Q: The target is a glutaredoxin-like domain from Microbacteriaceae: MTTLTLIGKPDCHLCDVASEIIDTVIAEMPDAAAENIEIVEASIQEDPALYDLWWEKIPVVLIDGELHAHWRLSADRLRSALEDAVVSDMKETR

The starting binder is an antibody Fv: VH: EVQLVQSGGDLVQPGGSLRLSCAVSGFTVSSAYMTWVRQAPGRGLEWVSLILKSGKTNYADSVKGRFTISRDNSKNTLYLQMNSLRVEDTAVYYCARFYRDEELTEYADYWGQGTLVTVSS VL: DIQMTQSPSALSASVGDRVTITCQASQDIAGFVNWYQQKPGKAPKLLIYDADNLQTGVPSRFSGGGSGTDFTFTISSLQPEDIATYYCHQFMNSPMTFGQGTKVELK

Here is the predicted structure of the unmutated complex.
């Protein structure tokens, strides 16, 4: 299971754009791969630790807890990273 | 041949309502981010509202709860519904398309011609 | 809200002069700044995107620079057709905001 975490806040248009890119990329993936991806949304307004870390850097995208991008998100680079992460997870379970 | 053709500007009294239209050709209105920007007479530009491809909307604080951005895909038209109008809403209103590339670069690449809304007693 | 403070509010220059306009953001906005030109009675026109990228079809005498909080816009050699009002615009956060504008006039 690959975890994609989007860290943002309400009323953040770049966060909304990032969410649209994430949804589009996952919708373009094969169903079998998409089923191995869990999307977690988190808000800096609901978690003081996230606020202290990410206040000036949202939107933040983590893949399996590691920073993939902040502020700017590329659909192509995200697709490649998720494909790689999903393949690695499938190999580990075998 | 992208075109944004605006209509609906008028003189209205405070508390009144008005709907602005922005007829789009050369692309599908739902395939782009669309925005409204206004300019009071002799003043600078002020962002008003944004609608994303998903249909999610954002508003400036000065118009939240009074203005509604929307689109009608069958007419390829963007709208701004303005309710509870105030004298300070007097401005030329522009619709524009926000271009966005895969790096989240955003800028208004095509603009409508502008339409004047005057709010006075 | 992110405030964009633009300087000067107006200037007069001669044809051939170098013109520099500055824009200061109230917080770090990286390179999320565009520059627009507006002539009287016309809609704004994009000149510079992402702080320093020249839009297609815009003359090379226009340039932009800066990052973080301090941004500059330069016309290397002012031409008569460059008489307009210029705006910086941040698009990092909602509400997106413009500078108050700089009116450029011929001396």
């Amino acid at each position: 299971m690959t975890t994609l975490t989007l860290i943002g806040k309400p009323d953040c248009h770049l966060c909304d754009v990032a969410s649209e890119i994430i949804d589009t990329v996952i919708a373009e993936m094969p169903d079998a791969a998409a089923e191995n991806i869990e999307i977690v949304e988190a808000s800096i307004q609901e978690d003081p630790a996230l606020y202290d870390l990410w206040w000036e850097k949202i939107p933040v995208v983590l893949i399996d807890g590691e920073l993939h991008a902040h502020w700017r998100l590329s659909a192509d680079r995200l697709r490649s990273a998720l494909e790689d992460a999903v393949v690695s997870d499938m190999k580990e379970t075998r | 041949e992208v075109q944004l053709v605006q209509s609906g500007g008028d003189l209205v009294q405070p508390g009144g309502s008005l709907r602005l239209s922005c007829a789009v050709s050369g692309f599908t209105v739902s395939s782009a981010y669309m925005t409204w920007v206004r300019q009071a007479p002799g003043r600078g530009l002020e962002w008003v509202s944004l609608i994303l491809k998903s249909g999610k909307t954002n508003y400036a604080d000065s118009v939240k709860g009074r203005f509604t951005i929307s689109r009608d895909n069958s007419k390829n038209t963007l709208y701004l519904q303005m309710n509870s109008l105030r004298v300070e809403d007097t401005a030329v209103y522009y619709c524009a398309r926000f271009y966005r590339d895969e790096e989240l670069t955003e800028y208004a690449d095509y603009w409508g011609q502008g339409t004047l809304v005057t709010v006075s007693s | 809200d992110i405030q964009m403070t633009q300087s000067p509010s107006a200037l007069s220059a001669s044809v051939g002069d170098r013109v520099t306009i500055t824009c200061q953001a109230s917080q770090d906005i990286a390179g999320f700044v565009n520059w627009y030109q507006q002539k009287p009675g016309k809609a704004p026109k994009l000149l510079i995107y992402d702080a320093d990228n020249l839009q297609t079809g815009v003359p090379s005498r226009f340039s932009g620079g800066g990052s973080g909080t301090d941004f500059t816009f330069t016309i290397s050699s002012l031409q008569p057709e460059d008489i307009a009002t210029y705006y910086c615009h941040q698009f990092m956060n909602s509400p997106m905001t413009f500078g108050q504008g700089t009116k450029v006039e011929l001396k």

How does it sit?

A: All structures and binding outcomes here are predicted, not measured. Numbering is sequential along each chain, and binder residues are marked heavy or light.

CDR-H2 faces the target's acidic helix residues D16 and E20, while CDR-H3 covers V17, I21 and the loop from R72 to S74. The light chain meets target H13, L14 and W71, and light D50 forms a salt bridge with target R72.

Q: Does the mutant with heavy S54V and heavy L104F retain less affinity than the start?

A: Yes, it is predicted to retain less. The serine hydrogen-bonds to target E20, and the leucine nestles among V17, I21, R72 and L73. Losing the hydroxyl or adding a bulky ring could hurt, but the mutant cannot be placed reliably enough to tell.

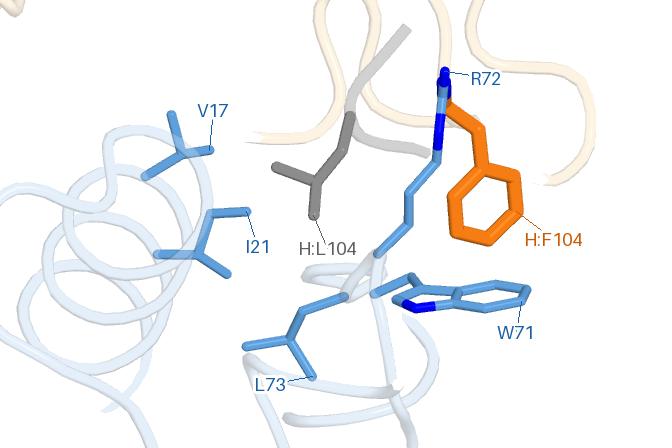
Heavy L104F near target V17, I21, R72 and L73, with the old side chain gray, the new one orange and target residues blue. Throughout, dashed lines are the polar contacts of just the one model drawn; some don't hold up in repeat predictions, and the text doesn't count them.

Q: Do heavy R100P and heavy E106R disrupt association with the target?

A: Yes, modelled association is disrupted. Originally, heavy R100 lies against target V17 and I21, and heavy E106 hydrogen-bonds to H13. The new contacts are uncertain, though proline could distort CDR-H3 and arginine cannot accept a hydrogen bond as glutamate does.

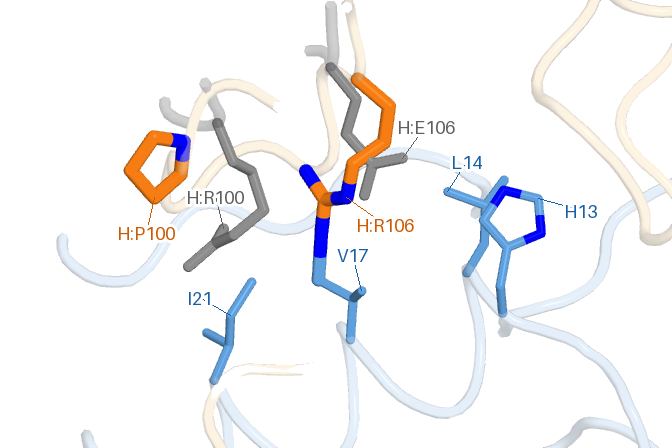
Heavy R100P and E106R with target H13, L14, V17 and I21.

Q: Heavy R100M with heavy T105S: keep or toss?

A: Toss; predicted binding worsens. Methionine might seem suited to the arginine's nonpolar neighbours, target V17 and I21, and the threonine only grazes R72. With no dependable model of the mutant complex, the loss is unexplained.

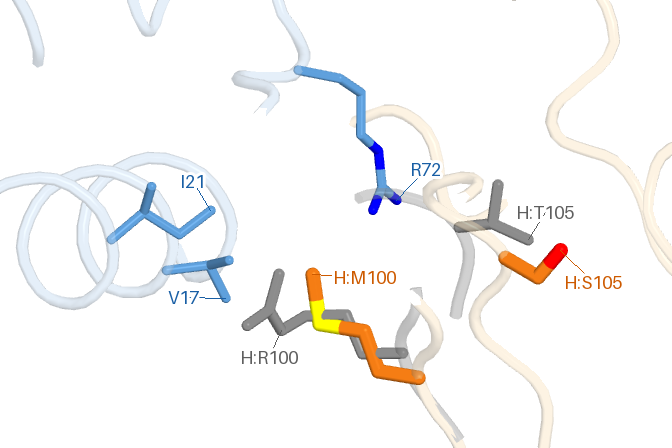
Heavy R100M and T105S with target V17, I21 and R72.

Q: Does heavy K56Y make this a weaker binder?

A: Not weaker; far stronger, by prediction, and it becomes the best design so far. This CDR-H2 position gives up its salt bridge to target D16 but still rests against it, so a broad ring may fit better than a flexible charge.

Elsewhere, hydrogen bonds involving backbone appear from heavy K53 to target E20, heavy R100 to L73 and heavy L104 to R72, while some packing on target H13, V17 and I21 goes. That resettling may contribute.

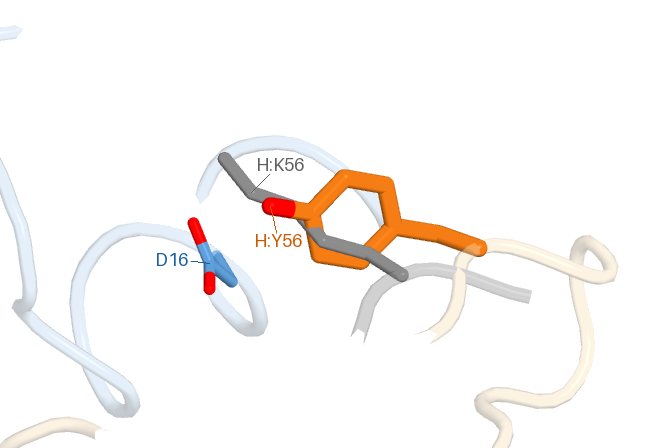
Heavy K56Y beside target D16.

Q: If heavy F98D and heavy R100K were added, would it lose grip?

A: Yes, its computed grip would loosen. The phenylalanine brushes target H13, whereas aspartate finds no lasting partner. Lysine stays against target V17 but lacks arginine's hydrogen bond to the L73 backbone. That loss, or a new charge at the base of CDR-H3, may outweigh the contacts gained along the loop.

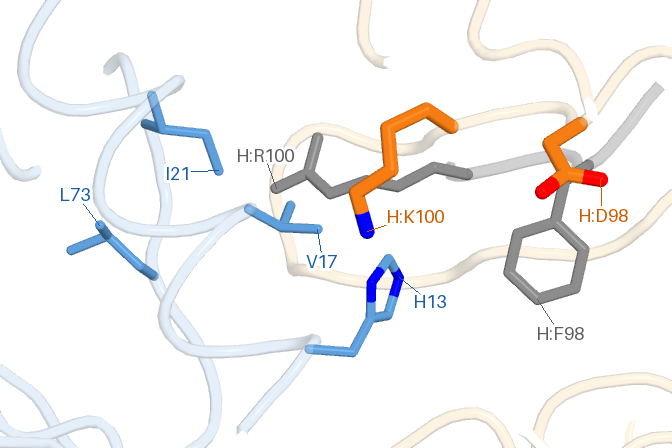
Heavy F98D and R100K with target H13, V17 and L73.

Q: Is binding diminished with heavy S54Q and heavy L104F?

A: Yes, greatly diminished in the prediction. In the best design so far, the serine bonds to target E20 and the leucine touches R72 and L73. The mutant's placement is unresolved. Both mutants carrying this phenylalanine fare worse, which suggests crowding, but both also change heavy S54.

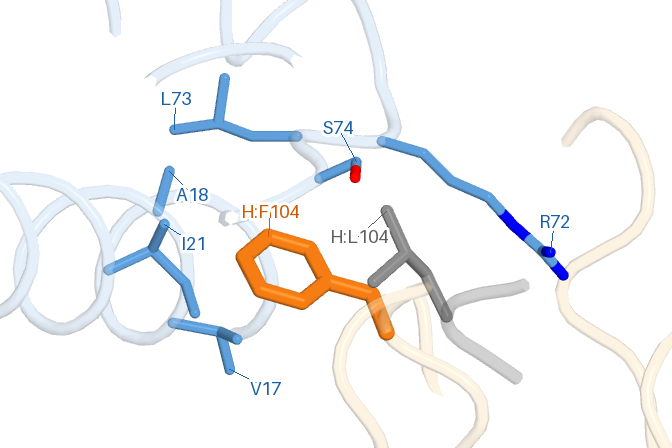
Heavy L104F with target V17, I21, R72 and L73.

Q: Does the mutant with light M92Q and light S94A retain less affinity?

A: Yes, far less is expected. In CDR-L3, the methionine leans on target L14 and pairs backbone to backbone with H13 and L14; the serine pairs likewise with D11. No trustworthy arrangement emerges for the mutant, but altered side chains might unsettle the loop shape behind those bonds.

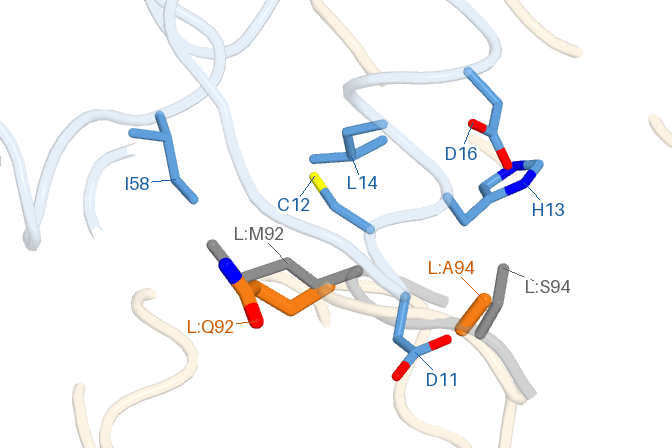
Light M92Q and S94A, laid onto the earlier design's pose, near target D11, H13 and L14.

Q: Do heavy L50V and light N93A disrupt association?

A: Yes, predicted association is badly disrupted. The leucine only skims target H13, and the asparagine lightly meets K9 and D11 through H13. Such faint contacts do not explain the drop, and the new ones are unknown. Both side chains shrink, perhaps removing support for their loops.

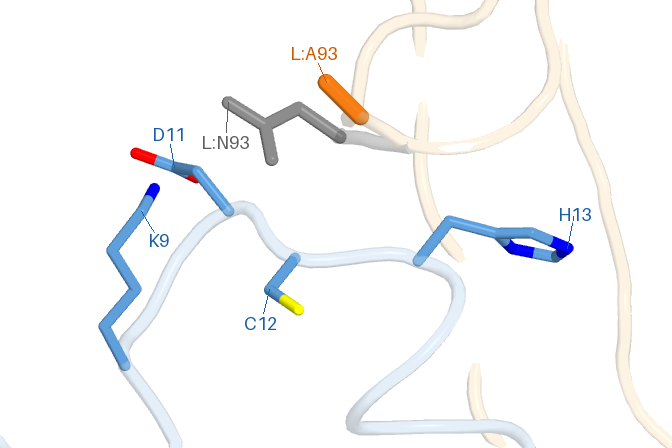
Light N93A with target K9, D11, C12 and H13.

Q: Heavy Y56K with heavy L104V: keep or toss?

A: Toss; computed binding worsens. Lysine restores the salt bridge to target D16, and valine touches V17, R72 and L73. However, the leucine's backbone bond to target R72 disappears, as do bonds from heavy R100 to L73 and light M92 to H13. This fits a preference for tyrosine, although valine may share the blame.

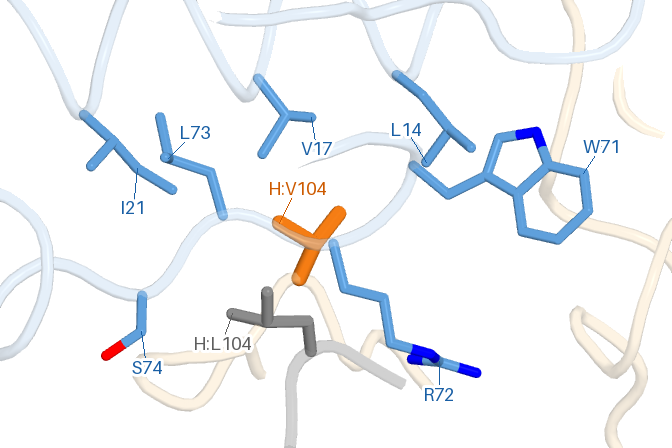
Heavy L104V with target V17, R72 and L73.

Q: Do heavy L104P and light F91S make a weaker binder?

A: Yes, a far weaker one, as modelled. The leucine holds target R72 and L73, and the phenylalanine covers L14. Where the mutant sits is unclear, but proline constrains the backbone and serine offers little nonpolar surface, so either could spoil the fit.

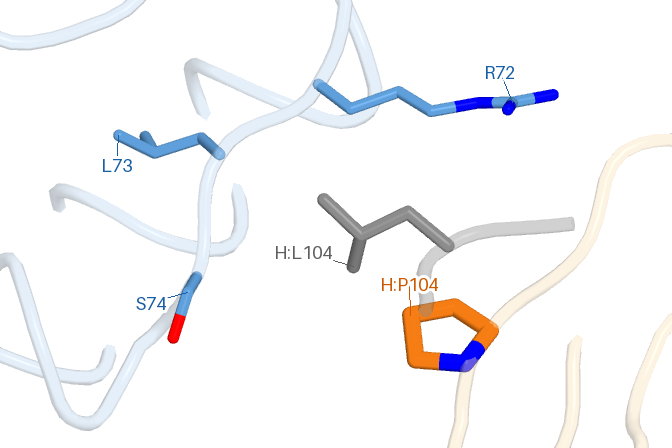
Heavy L104P, laid onto the earlier design's pose, near target R72, L73 and S74.

Q: With heavy E102D and light N93F, would the binder lose grip?

A: No, its predicted grip would tighten greatly, so both join heavy K56Y. Where asparagine hardly reaches the target loop, phenylalanine presses against K9 and C12, plausibly because a ring suits lysine's hydrocarbon stem and cysteine's sulfur. Neither acid at heavy 102 makes steady contact, so the ring is the likelier cause, though it is not tested alone.

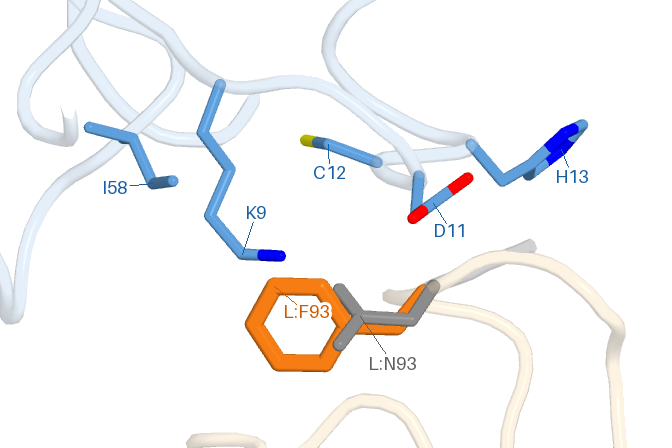
Light N93F with target K9, D11, C12 and H13.

Q: Is binding diminished by adding heavy E103L and heavy E106W?

A: Yes, it is predicted to fall sharply. Heavy E103 lies against target I21, and heavy E106 both touches and hydrogen-bonds to H13. The mutant has no reliable docked structure; losing that polar partner or forcing tryptophan into its space are possible causes.

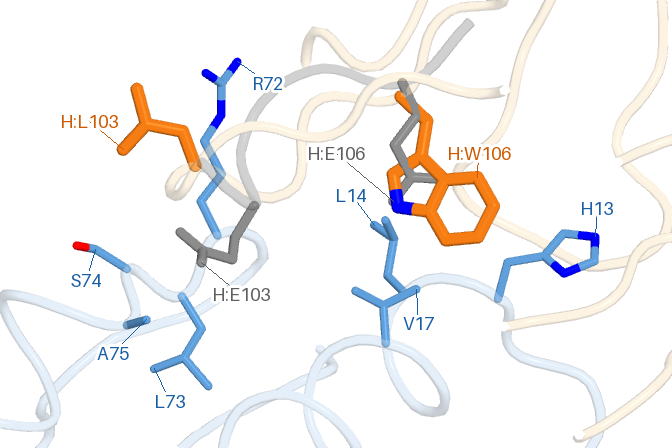
Heavy E103L and E106W with target H13, L14, R72 and S74.

Q: Does the heavy S54R mutant retain less affinity?

A: No, its computed affinity is about the same, and serine stays. Arginine keeps the backbone bond to target E20, loses the side-chain bond and reaches D23 and T24. The added packing may offset both that loss and heavy L104's lost packing on target R72.

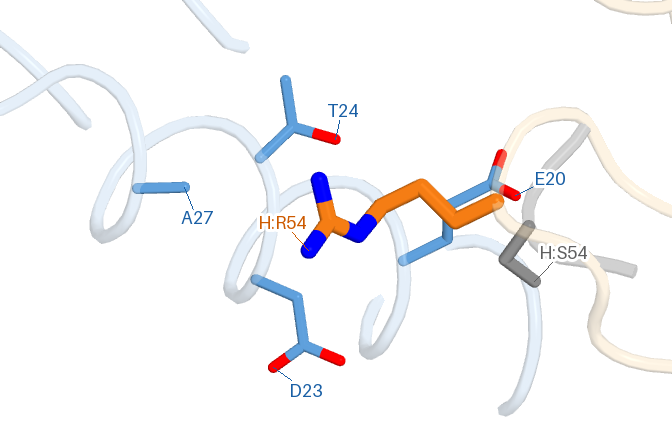
Heavy S54R with target E20, D23 and T24.

Q: Do heavy K53L and light M92K disrupt association?

A: No, modelled association is promoted, and both changes carry forward. Heavy L53 keeps the backbone bond to target E20 and adds packing there. Light K92 preserves methionine's contacts with target H13 and L14, touches I58 and hydrogen-bonds to the backbones of E56 and I58. Lysine seems to suit the spot by combining a nonpolar stem with a tip that donates to carbonyls. CDR-H3 contacts also shift, and neither change can take sole credit.

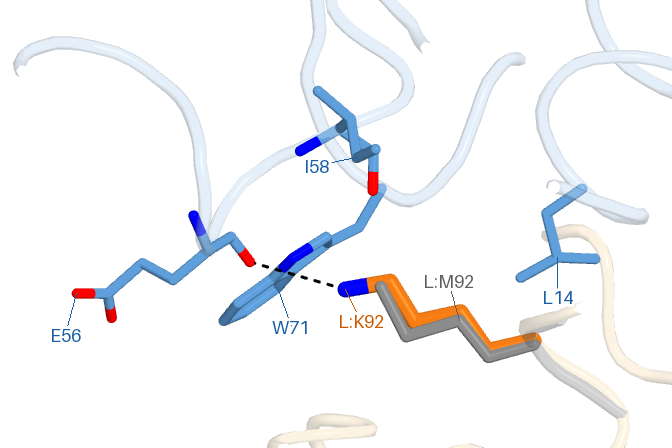
Light M92K with target L14, E56, I58 and W71.

Q: Heavy S54N with light F93D: keep or toss?

A: Toss; predicted binding worsens greatly. Asparagine loses serine's side-chain bond to target E20. Aspartate trades the ring's packing on target K9 and C12 for a salt bridge to K9, and light K92 loses its bonds to E56 and I58. Since heavy S54R tolerates losing the same E20 bond, albeit with added packing, the CDR-L3 change looks more suspect.

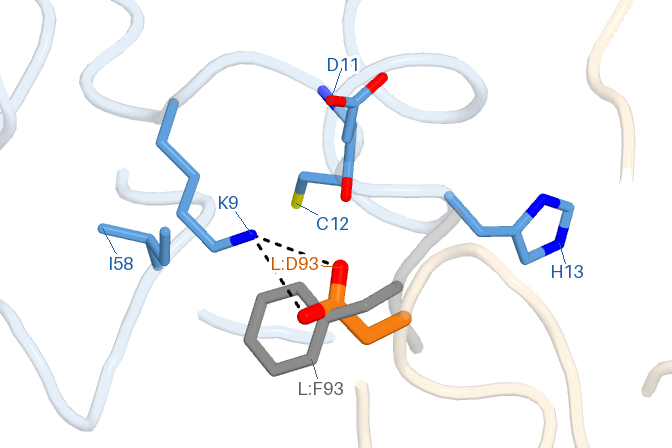
Light F93D with target K9, C12 and I58.

Q: Which design is best overall?

A: The one with heavy K53L, K56Y and E102D plus light M92K and N93F, predicted to bind far better than the start: VH: EVQLVQSGGDLVQPGGSLRLSCAVSGFTVSSAYMTWVRQAPGRGLEWVSLILLSGYTNYADSVKGRFTISRDNSKNTLYLQMNSLRVEDTAVYYCARFYRDDELTEYADYWGQGTLVTVSS VL: DIQMTQSPSALSASVGDRVTITCQASQDIAGFVNWYQQKPGKAPKLLIYDADNLQTGVPSRFSGGGSGTDFTFTISSLQPEDIATYYCHQFKFSPMTFGQGTKVELK

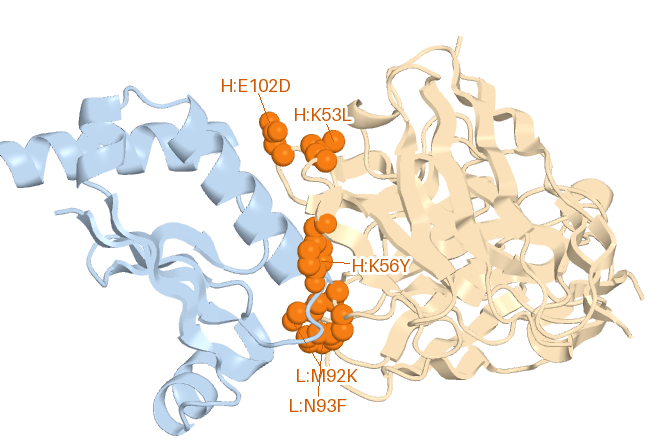
The final complex, with the target pale blue, the binder pale orange and side chains that differ from the start as orange spheres.

Q: What does this target want from a binder?

A: The predictions favor aromatic rings at heavy 56, against target D16, and light 93, against target K9 and C12. Designs with salt bridges there fare worse, though only the tyrosine's benefit is isolated. They also favor, as a pair, leucine at heavy 53 beside target E20 and lysine at light 92 reaching the E56 and I58 backbones.

Around these, heavy Y33 and S54 offer hydroxyls to target E20, although arginine is tolerated at heavy 54. Acidic heavy E106 and light D50 pair with target H13 and R72. Heavy R100 and L104, with light F32 and F91, cover the nonpolar surface around target L14, V17 and W71.

The predictions discourage replacing heavy R100, L104 or E106, or shrinking light 91 or 93, though all that evidence comes from paired changes.